# Nanobody mutations against Theileria orientalis NifU-like protein 2

The target, chloroplast NifU-like protein 2 (possibly one domain of it): MELNEKNVEGVFDLIRPQLSSDGGGINLCKIVDNEIFVKFTGSCIGCPYRSTTLKEAIENNLTKFLKSPNGRPICVKVLESDN

The starting nanobody: QVQLQESGGGLVQPGGSLRLSCAASGDILRIYNMGWYRQAPGHQRELVAVKTLRGFTLYTESVKGRFTISRDNARKMVYLQMNSLKPEDTAVYYCNAYAKTRYGGGGRIAQYWGQGTQVTVSS

Structure prediction before any mutation:
Amino acid sequence: MELNEKNVEGVFDLIRPQLSSDGGGINLCKIVDNEIFVKFTGSCIGCPYRSTTLKEAIENNLTKFLKSPNGRPICVKVLESDN
Amino acid sequence: QVQLQESGGGLVQPGGSLRLSCAASGDILRIYNMGWYRQAPGHQRELVAVKTLRGFTLYTESVKGRFTISRDNARKMVYLQMNSLKPEDTAVYYCNAYAKTRYGGGGRIAQYWGQGTQVTVSS
Repeated sequence: MELNEKNVEGVFDLIRPQLSSDGGGINLCKIVDNEIFVKFTGSCIGCPYRSTTLKEAIENNLTKFLKSPNGRPICVKVLESDN
Repeated sequence: QVQLQESGGGLVQPGGSLRLSCAASGDILRIYNMGWYRQAPGHQRELVAVKTLRGFTLYTESVKGRFTISRDNARKMVYLQMNSLKPEDTAVYYCNAYAKTRYGGGGRIAQYWGQGTQVTVSS
């Protein structure tokens, strides 16, 4: 599938039940080429180790179903919470 | 507690069709993802198709254009229409769902599996 906002949100919906069962969540902020910018919510906020593990899991899911637009690996960038 | 019950598996010739059904029952408040996985002997269980509550649909590459997943949310059913079946589609097919139950409080979402139904494609 094409790497765009609709398809990225679709892949996120696949993993949102798992995130919610742990009290966490994810918001899509923007897409720039192969880079997917996100913010974690709830229990996923503020833990660098857990954020890194979640980042890799999300990248693996995105790569499984979506195609990179420029041949580079799909990369998730985790933005800091506003506070 | 949620139970998933599959039906519709069987033996079919190459090029044939089957329709799998899965019913969810129990004290269910809401069903989120519903879908199908399959496992052949000596292989890992793999995703076949999933449909999210918001209607987003994914298929594994090898079944695109041949299989169609659909849901009846009111009846808590998911279906898999399998056309143009090939010997490599031979596997046990499992229904899968993420659901929230009334029992247990707290609104936790859990994953549930069916017992599986055998699909055999052989001449």

The site is a mostly helical surface of the target, taking in Gly10, Asp13, Leu14, Pro17, Gln18 and Phe65, plus Met1 in a loop. All structures here are computed, as is every verdict on whether binding rises, falls or holds.

Numbering is sequential along each chain, with no antibody scheme. Mutated residues always belong to the nanobody, and the residues they contact to the target. Each mutant is built on and compared with the working design, the best so far.

## Asp33 and Phe58

This mutant has aspartate in place of Asn33 (CDR1), which hydrogen-bonds to the backbone of target Leu14, and phenylalanine in place of Leu58 (CDR2), which rests on Met1, Leu14 and Phe65. Predicted affinity falls, and the starting nanobody remains the working design. No reliable pose emerges. Aspartate may be at fault, since it cannot donate a hydrogen bond and brings negative charge near target Asp13.

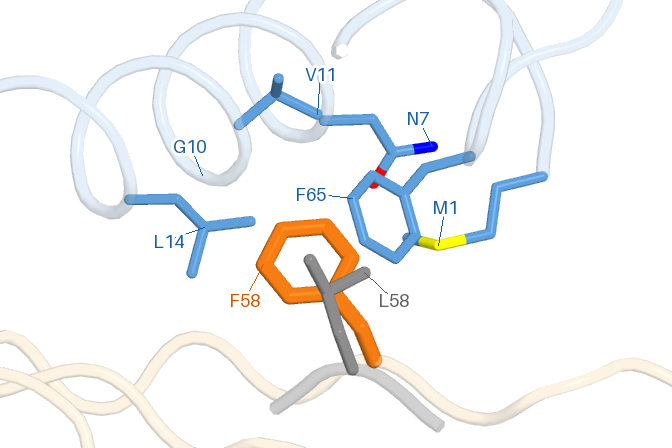
Phenylalanine in place of Leu58 near target Met1, Leu14 and Phe65, with the old side chain gray, the new one orange and target residues blue. The close-ups each come from a single predicted structure, whose polar contacts are dashed; the text counts only contacts that most of the models share.

## Tyr33 and Thr54

Tyrosine goes in place of Asn33, the partner of the Leu14 backbone, and threonine in place of Arg54 (CDR2), which forms a salt bridge with target Asp13 while lying near the like-charged Arg16. The pair is predicted to be deleterious and is dropped. The binding geometry is uncertain, but threonine cannot supply a salt bridge, a plausible cost.

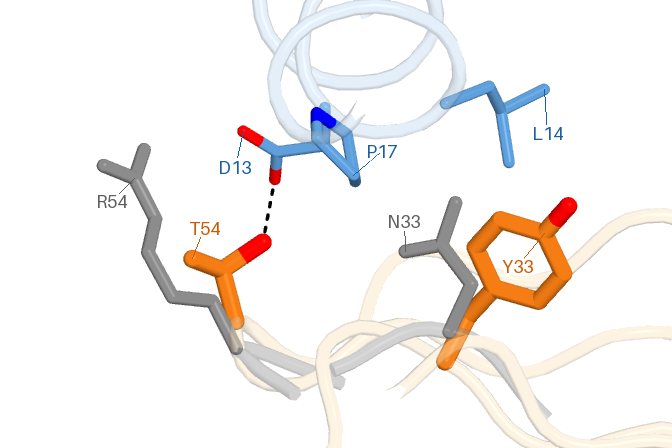
Thr54 and Tyr33 with target Asp13, Leu14 and Pro17.

## Ala57 and Trp98

Here alanine stands in place of Thr57 (CDR2), which has no steady contact, and tryptophan in place of Tyr98 (CDR3), which lies against target Pro17 and Gln18 and hydrogen-bonds to the latter. Predicted affinity rises, and both mutations enter the working design.

Ala57 stays clear of the target. Trp98 covers the same two residues without the hydrogen bond, so its broader ring may matter more than that bond. Elsewhere, Asn33 adds a hydrogen bond to the Asp13 backbone, Arg54 gains a salt bridge with Glu9, and Phe56 trades Met1 for Lys6.

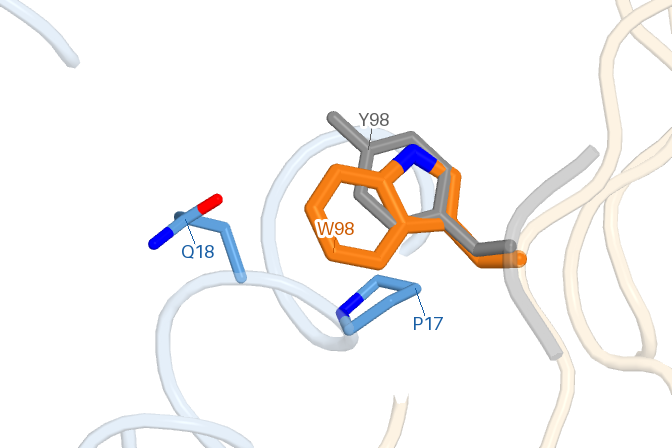
Tryptophan in place of Tyr98, beside target Pro17 and Gln18.

## Tyr98 and Leu108

Tyrosine returns in place of Trp98, over Pro17 and Gln18, with leucine in place of Arg108 (CDR3), which has no lasting contact. This is predicted to be damaging, so the working design stands. Tyr98 holds only Pro17, Leu108 just grazes Ser20 and Ser21, and Asn33 loses its bond to Asp13. The result fits a preference for the larger ring at 98.

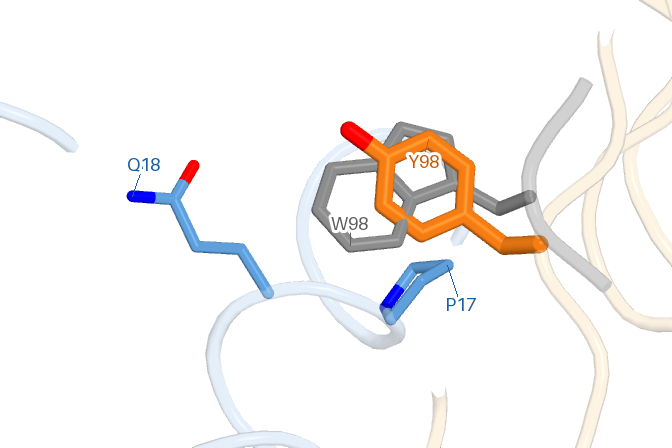
Tyrosine in place of Trp98, beside target Pro17 and Gln18.

## Trp33 and Phe58

The mutations are tryptophan in place of Asn33, which now touches Pro17 and bonds to the backbones of Asp13 and Leu14, and phenylalanine in place of Leu58, which contacts Met1, Gly10, Val11, Leu14 and Phe65. They are predicted to be beneficial and are carried forward.

Trp33 keeps the Leu14 hydrogen bond and lies against Leu14 and Pro17, giving up the Asp13 bond. Phe58 meets the same nonpolar patch as leucine and may fill it better. Ile109 gains Ser20 and Ser21, while Thr52 loses its packing on Asp13. Phe58's earlier showing may therefore reflect its Asp33 partner, although the background also differed.

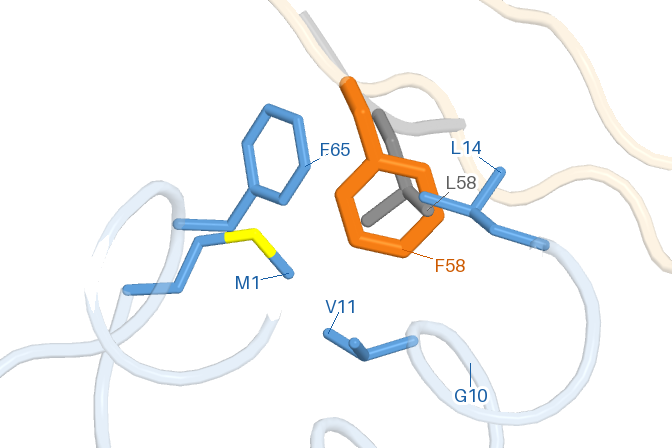
Phenylalanine in place of Leu58, among target Met1, Gly10, Val11, Leu14 and Phe65.

## Ile30 and Met56

This mutant puts isoleucine in place of Arg30 (CDR1), which lacks a steady contact, and methionine in place of Phe56 (CDR2), which sits on target Lys6 and Gly10. Predicted affinity rises, and the working design takes both. Ile30 makes no steady contact either, while Met56 lies on Asn7 and Gly10. A flexible chain may follow the helix better where glycine leaves room, though the two mutations' effects cannot be separated.

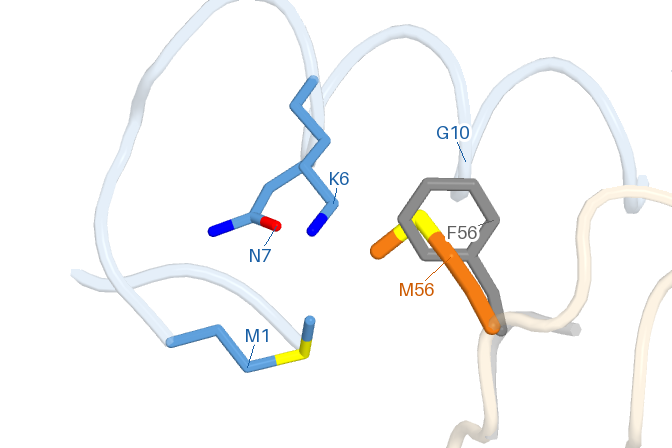
Methionine in place of Phe56, near target Lys6, Asn7 and Gly10.

## Pro52 and Tyr54

Proline goes in place of Thr52 (CDR2), which brushes Gly10 and Leu14, and tyrosine in place of Arg54, the salt-bridge partner of Asp13. Predicted affinity falls steeply, and neither is kept. The mutant has no dependable pose. Tyrosine removes the positive charge, and proline may distort the loop.

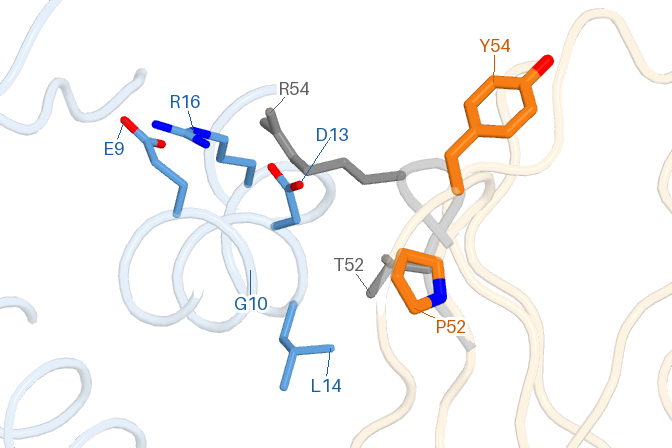
Tyr54 and Pro52 laid onto the earlier design's pose, near target Gly10, Asp13, Leu14 and Arg16.

## Asp54 and Leu58

Aspartate in place of Arg54, which pairs with Asp13, comes with leucine in place of Phe58, which covers the patch around Leu14 and Phe65. The combination is predicted to be highly damaging and is discarded. The nanobody cannot be placed with confidence. Aspartate could complement target Arg16, but repulsion from Asp13 and a smaller side chain at 58 probably outweigh that.

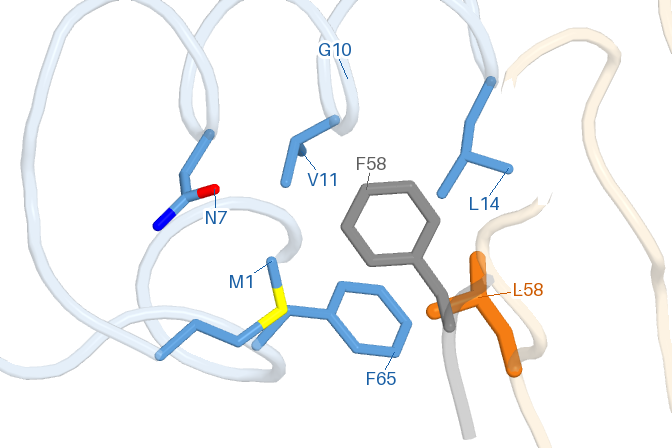
Leucine in place of Phe58, near target Met1, Val11, Leu14 and Phe65.

## Phe56 and Leu58

Two starting residues return: phenylalanine in place of Met56, which touches Asn7 and Gly10, and leucine in place of Phe58 on the nonpolar patch. Predicted affinity falls, leaving the working design unchanged. Phe56 keeps methionine's contacts and adds Met1, but Leu58 loses Gly10 and Val11. Poorer coverage at 58 is the likelier cause.

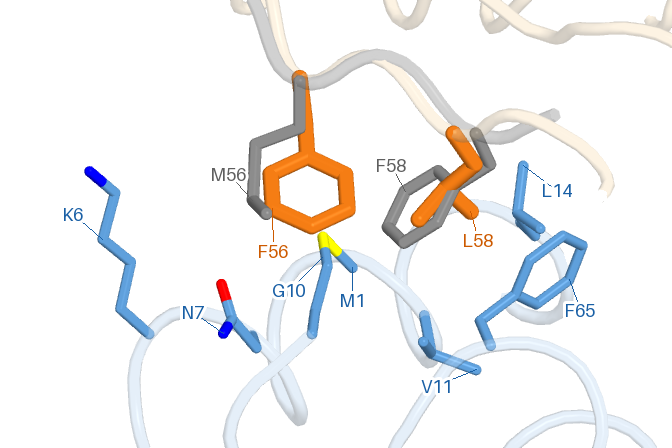
Leu58 and Phe56 with target Met1, Asn7, Gly10, Val11, Leu14 and Phe65.

## Asp32 and Glu109

This mutant carries aspartate in place of Tyr32 (CDR1), which rests on target Pro17, and glutamate in place of Ile109 (CDR3), which touches Pro17, Ser20 and Ser21. It is predicted to be strongly deleterious and is set aside. The nanobody adopts a different pose, with both acids forming salt bridges to target Lys30. These apparently cannot make up for the lost nonpolar cover on Pro17.

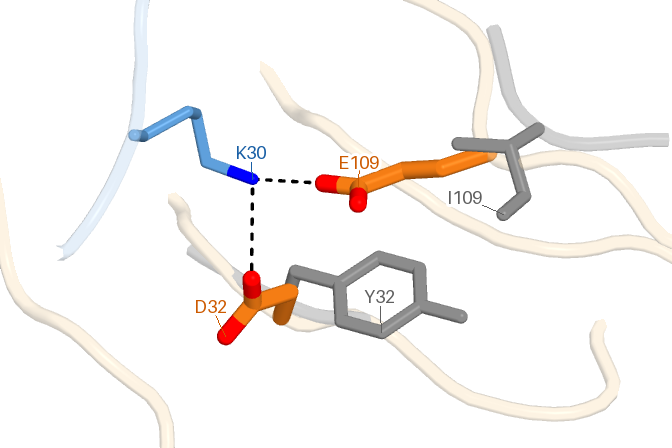
Glu109 and Asp32 with target Lys30, the old binder laid onto the new pose.

## Thr56 and His59

Threonine goes in place of Met56, on Asn7 and Gly10, and histidine in place of Tyr59 (CDR2), which skims Phe65. Predicted affinity drops, so both are left behind. His59 skims Phe65 just as tyrosine does, whereas Thr56 only grazes Met1 and Gly10. Threonine is probably too short to lie along the helix.

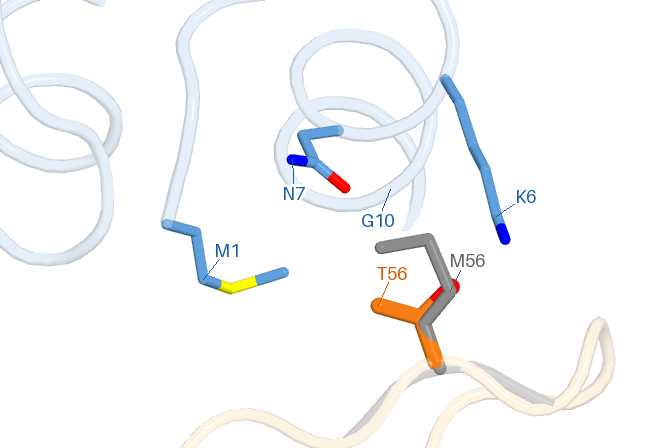
Threonine in place of Met56, near target Met1, Asn7 and Gly10.

## His54 and Leu109

Here histidine stands in place of Arg54, opposite Asp13, and leucine in place of Ile109, against Pro17, Ser20 and Ser21. A large fall in predicted affinity rules the pair out, and no trustworthy pose is found. Shorter than arginine and mostly uncharged at neutral pH, histidine is probably a poor partner for Asp13. Leucine's different branching may also count.

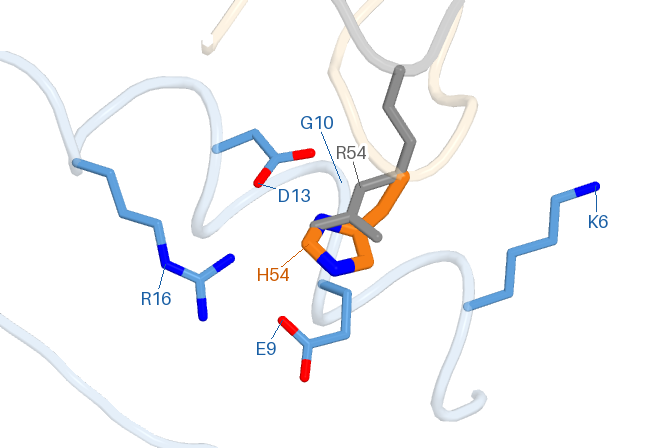
Histidine in place of Arg54, near target Glu9, Asp13 and Arg16.

## Leu58 and Tyr98

The mutations are leucine in place of Phe58, on the Leu14 patch, and tyrosine in place of Trp98, on Pro17 and Gln18. Together they are predicted to be severely damaging, and the working design keeps its residues. With no settled pose, contacts offer no explanation, but shrinking both side chains plausibly loosens two parts of the interface at once.

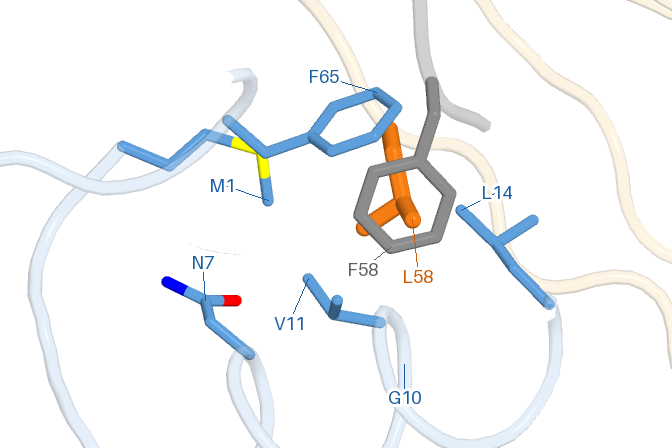
Leucine in place of Phe58, beside target Gly10, Val11, Leu14 and Phe65.

## Phe32 and Ile58

Phenylalanine in place of Tyr32, which contacts Pro17, accompanies isoleucine in place of Phe58, which spans Met1, Gly10, Val11, Leu14 and Phe65. Predicted affinity falls sharply, and neither mutation survives. The pose is unresolved. Position 32 loses only a hydroxyl, so suspicion falls mainly on isoleucine, which lacks the ring's reach and flat face.

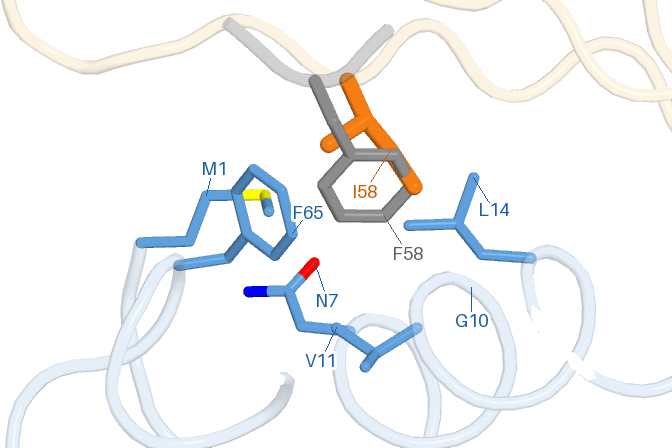
Isoleucine in place of Phe58, near target Met1, Val11, Leu14 and Phe65.

## Asn33 and Glu107

Asparagine returns in place of Trp33, which touches Leu14 and bonds to its backbone, with glutamate in place of Gly107 (CDR3), which has no steady contact. The pair is predicted to be advantageous and joins the working design.

Asn33 hydrogen-bonds to the backbones of both Asp13 and Leu14, and Thr52 now packs against those two residues. The smaller amide may let the surfaces sit closer, which would suggest that Phe58 drove the earlier gain with Trp33. Glu107 makes no steady contact, though an indirect contribution is possible.

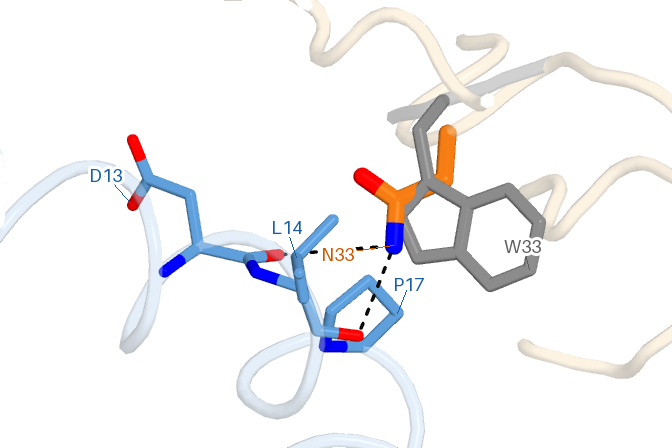
Asparagine in place of Trp33, beside target Asp13, Leu14 and Pro17.

## Phe32 and Gly58

This mutant has phenylalanine in place of Tyr32, on Pro17, and glycine in place of Phe58, on the nonpolar patch. It is predicted to be very deleterious and is not adopted.

Phe32 still meets Pro17, but Gly58 scarcely reaches Phe65. The pose shifts, Met56 trades Asn7 for Leu14, and Asn33 loses its Asp13 bond. The gap left by the ring at 58 is the probable cause.

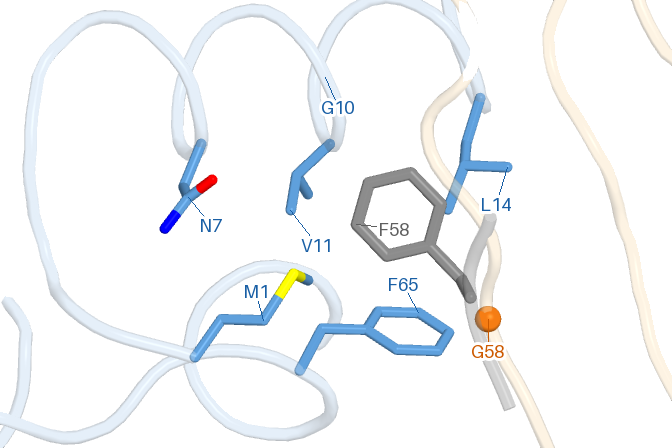
Glycine in place of Phe58, near target Met1, Gly10, Val11, Leu14 and Phe65.

## The final design

The best design overall: QVQLQESGGGLVQPGGSLRLSCAASGDILIIYNMGWYRQAPGHQRELVAVKTLRGMAFYTESVKGRFTISRDNARKMVYLQMNSLKPEDTAVYYCNAWAKTRYGGGERIAQYWGQGTQVTVSS

It differs from the start by Ile30, Met56, Ala57, Phe58, Trp98 and Glu107. Its predicted binding is far stronger, and its interface is modelled with confidence.

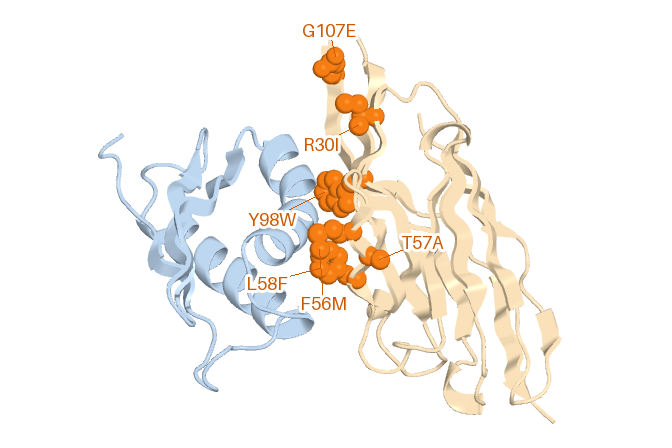
The whole final complex, with the target pale blue, the binder pale orange and side chains that differ from the start as orange spheres.

## What the target wants

Because mutations came in pairs, preferences at single positions are inferences. The predictions favor phenylalanine at nanobody position 58, covering target Met1, Gly10, Val11, Leu14 and Phe65, with the binder's Leu47, Val50 and Thr52 alongside. Around target Pro17 they favor bulky, largely nonpolar side chains: Trp98, Tyr32 and Ile109.

Position 54 appears to need arginine's long, positive side chain for target Asp13, since all four mutants replacing it lack a reliable pose. Position 33 suits a donor to the target backbone, preferably asparagine, and position 56 a long, flexible chain over Asn7 and Gly10. The binder's Ile30, Ala57 and Glu107 have no demonstrated role at the interface.

The predictions argue against replacing Arg54, shrinking the side chains at 56, 58 or 98, and putting acids at 32, 33 or 109.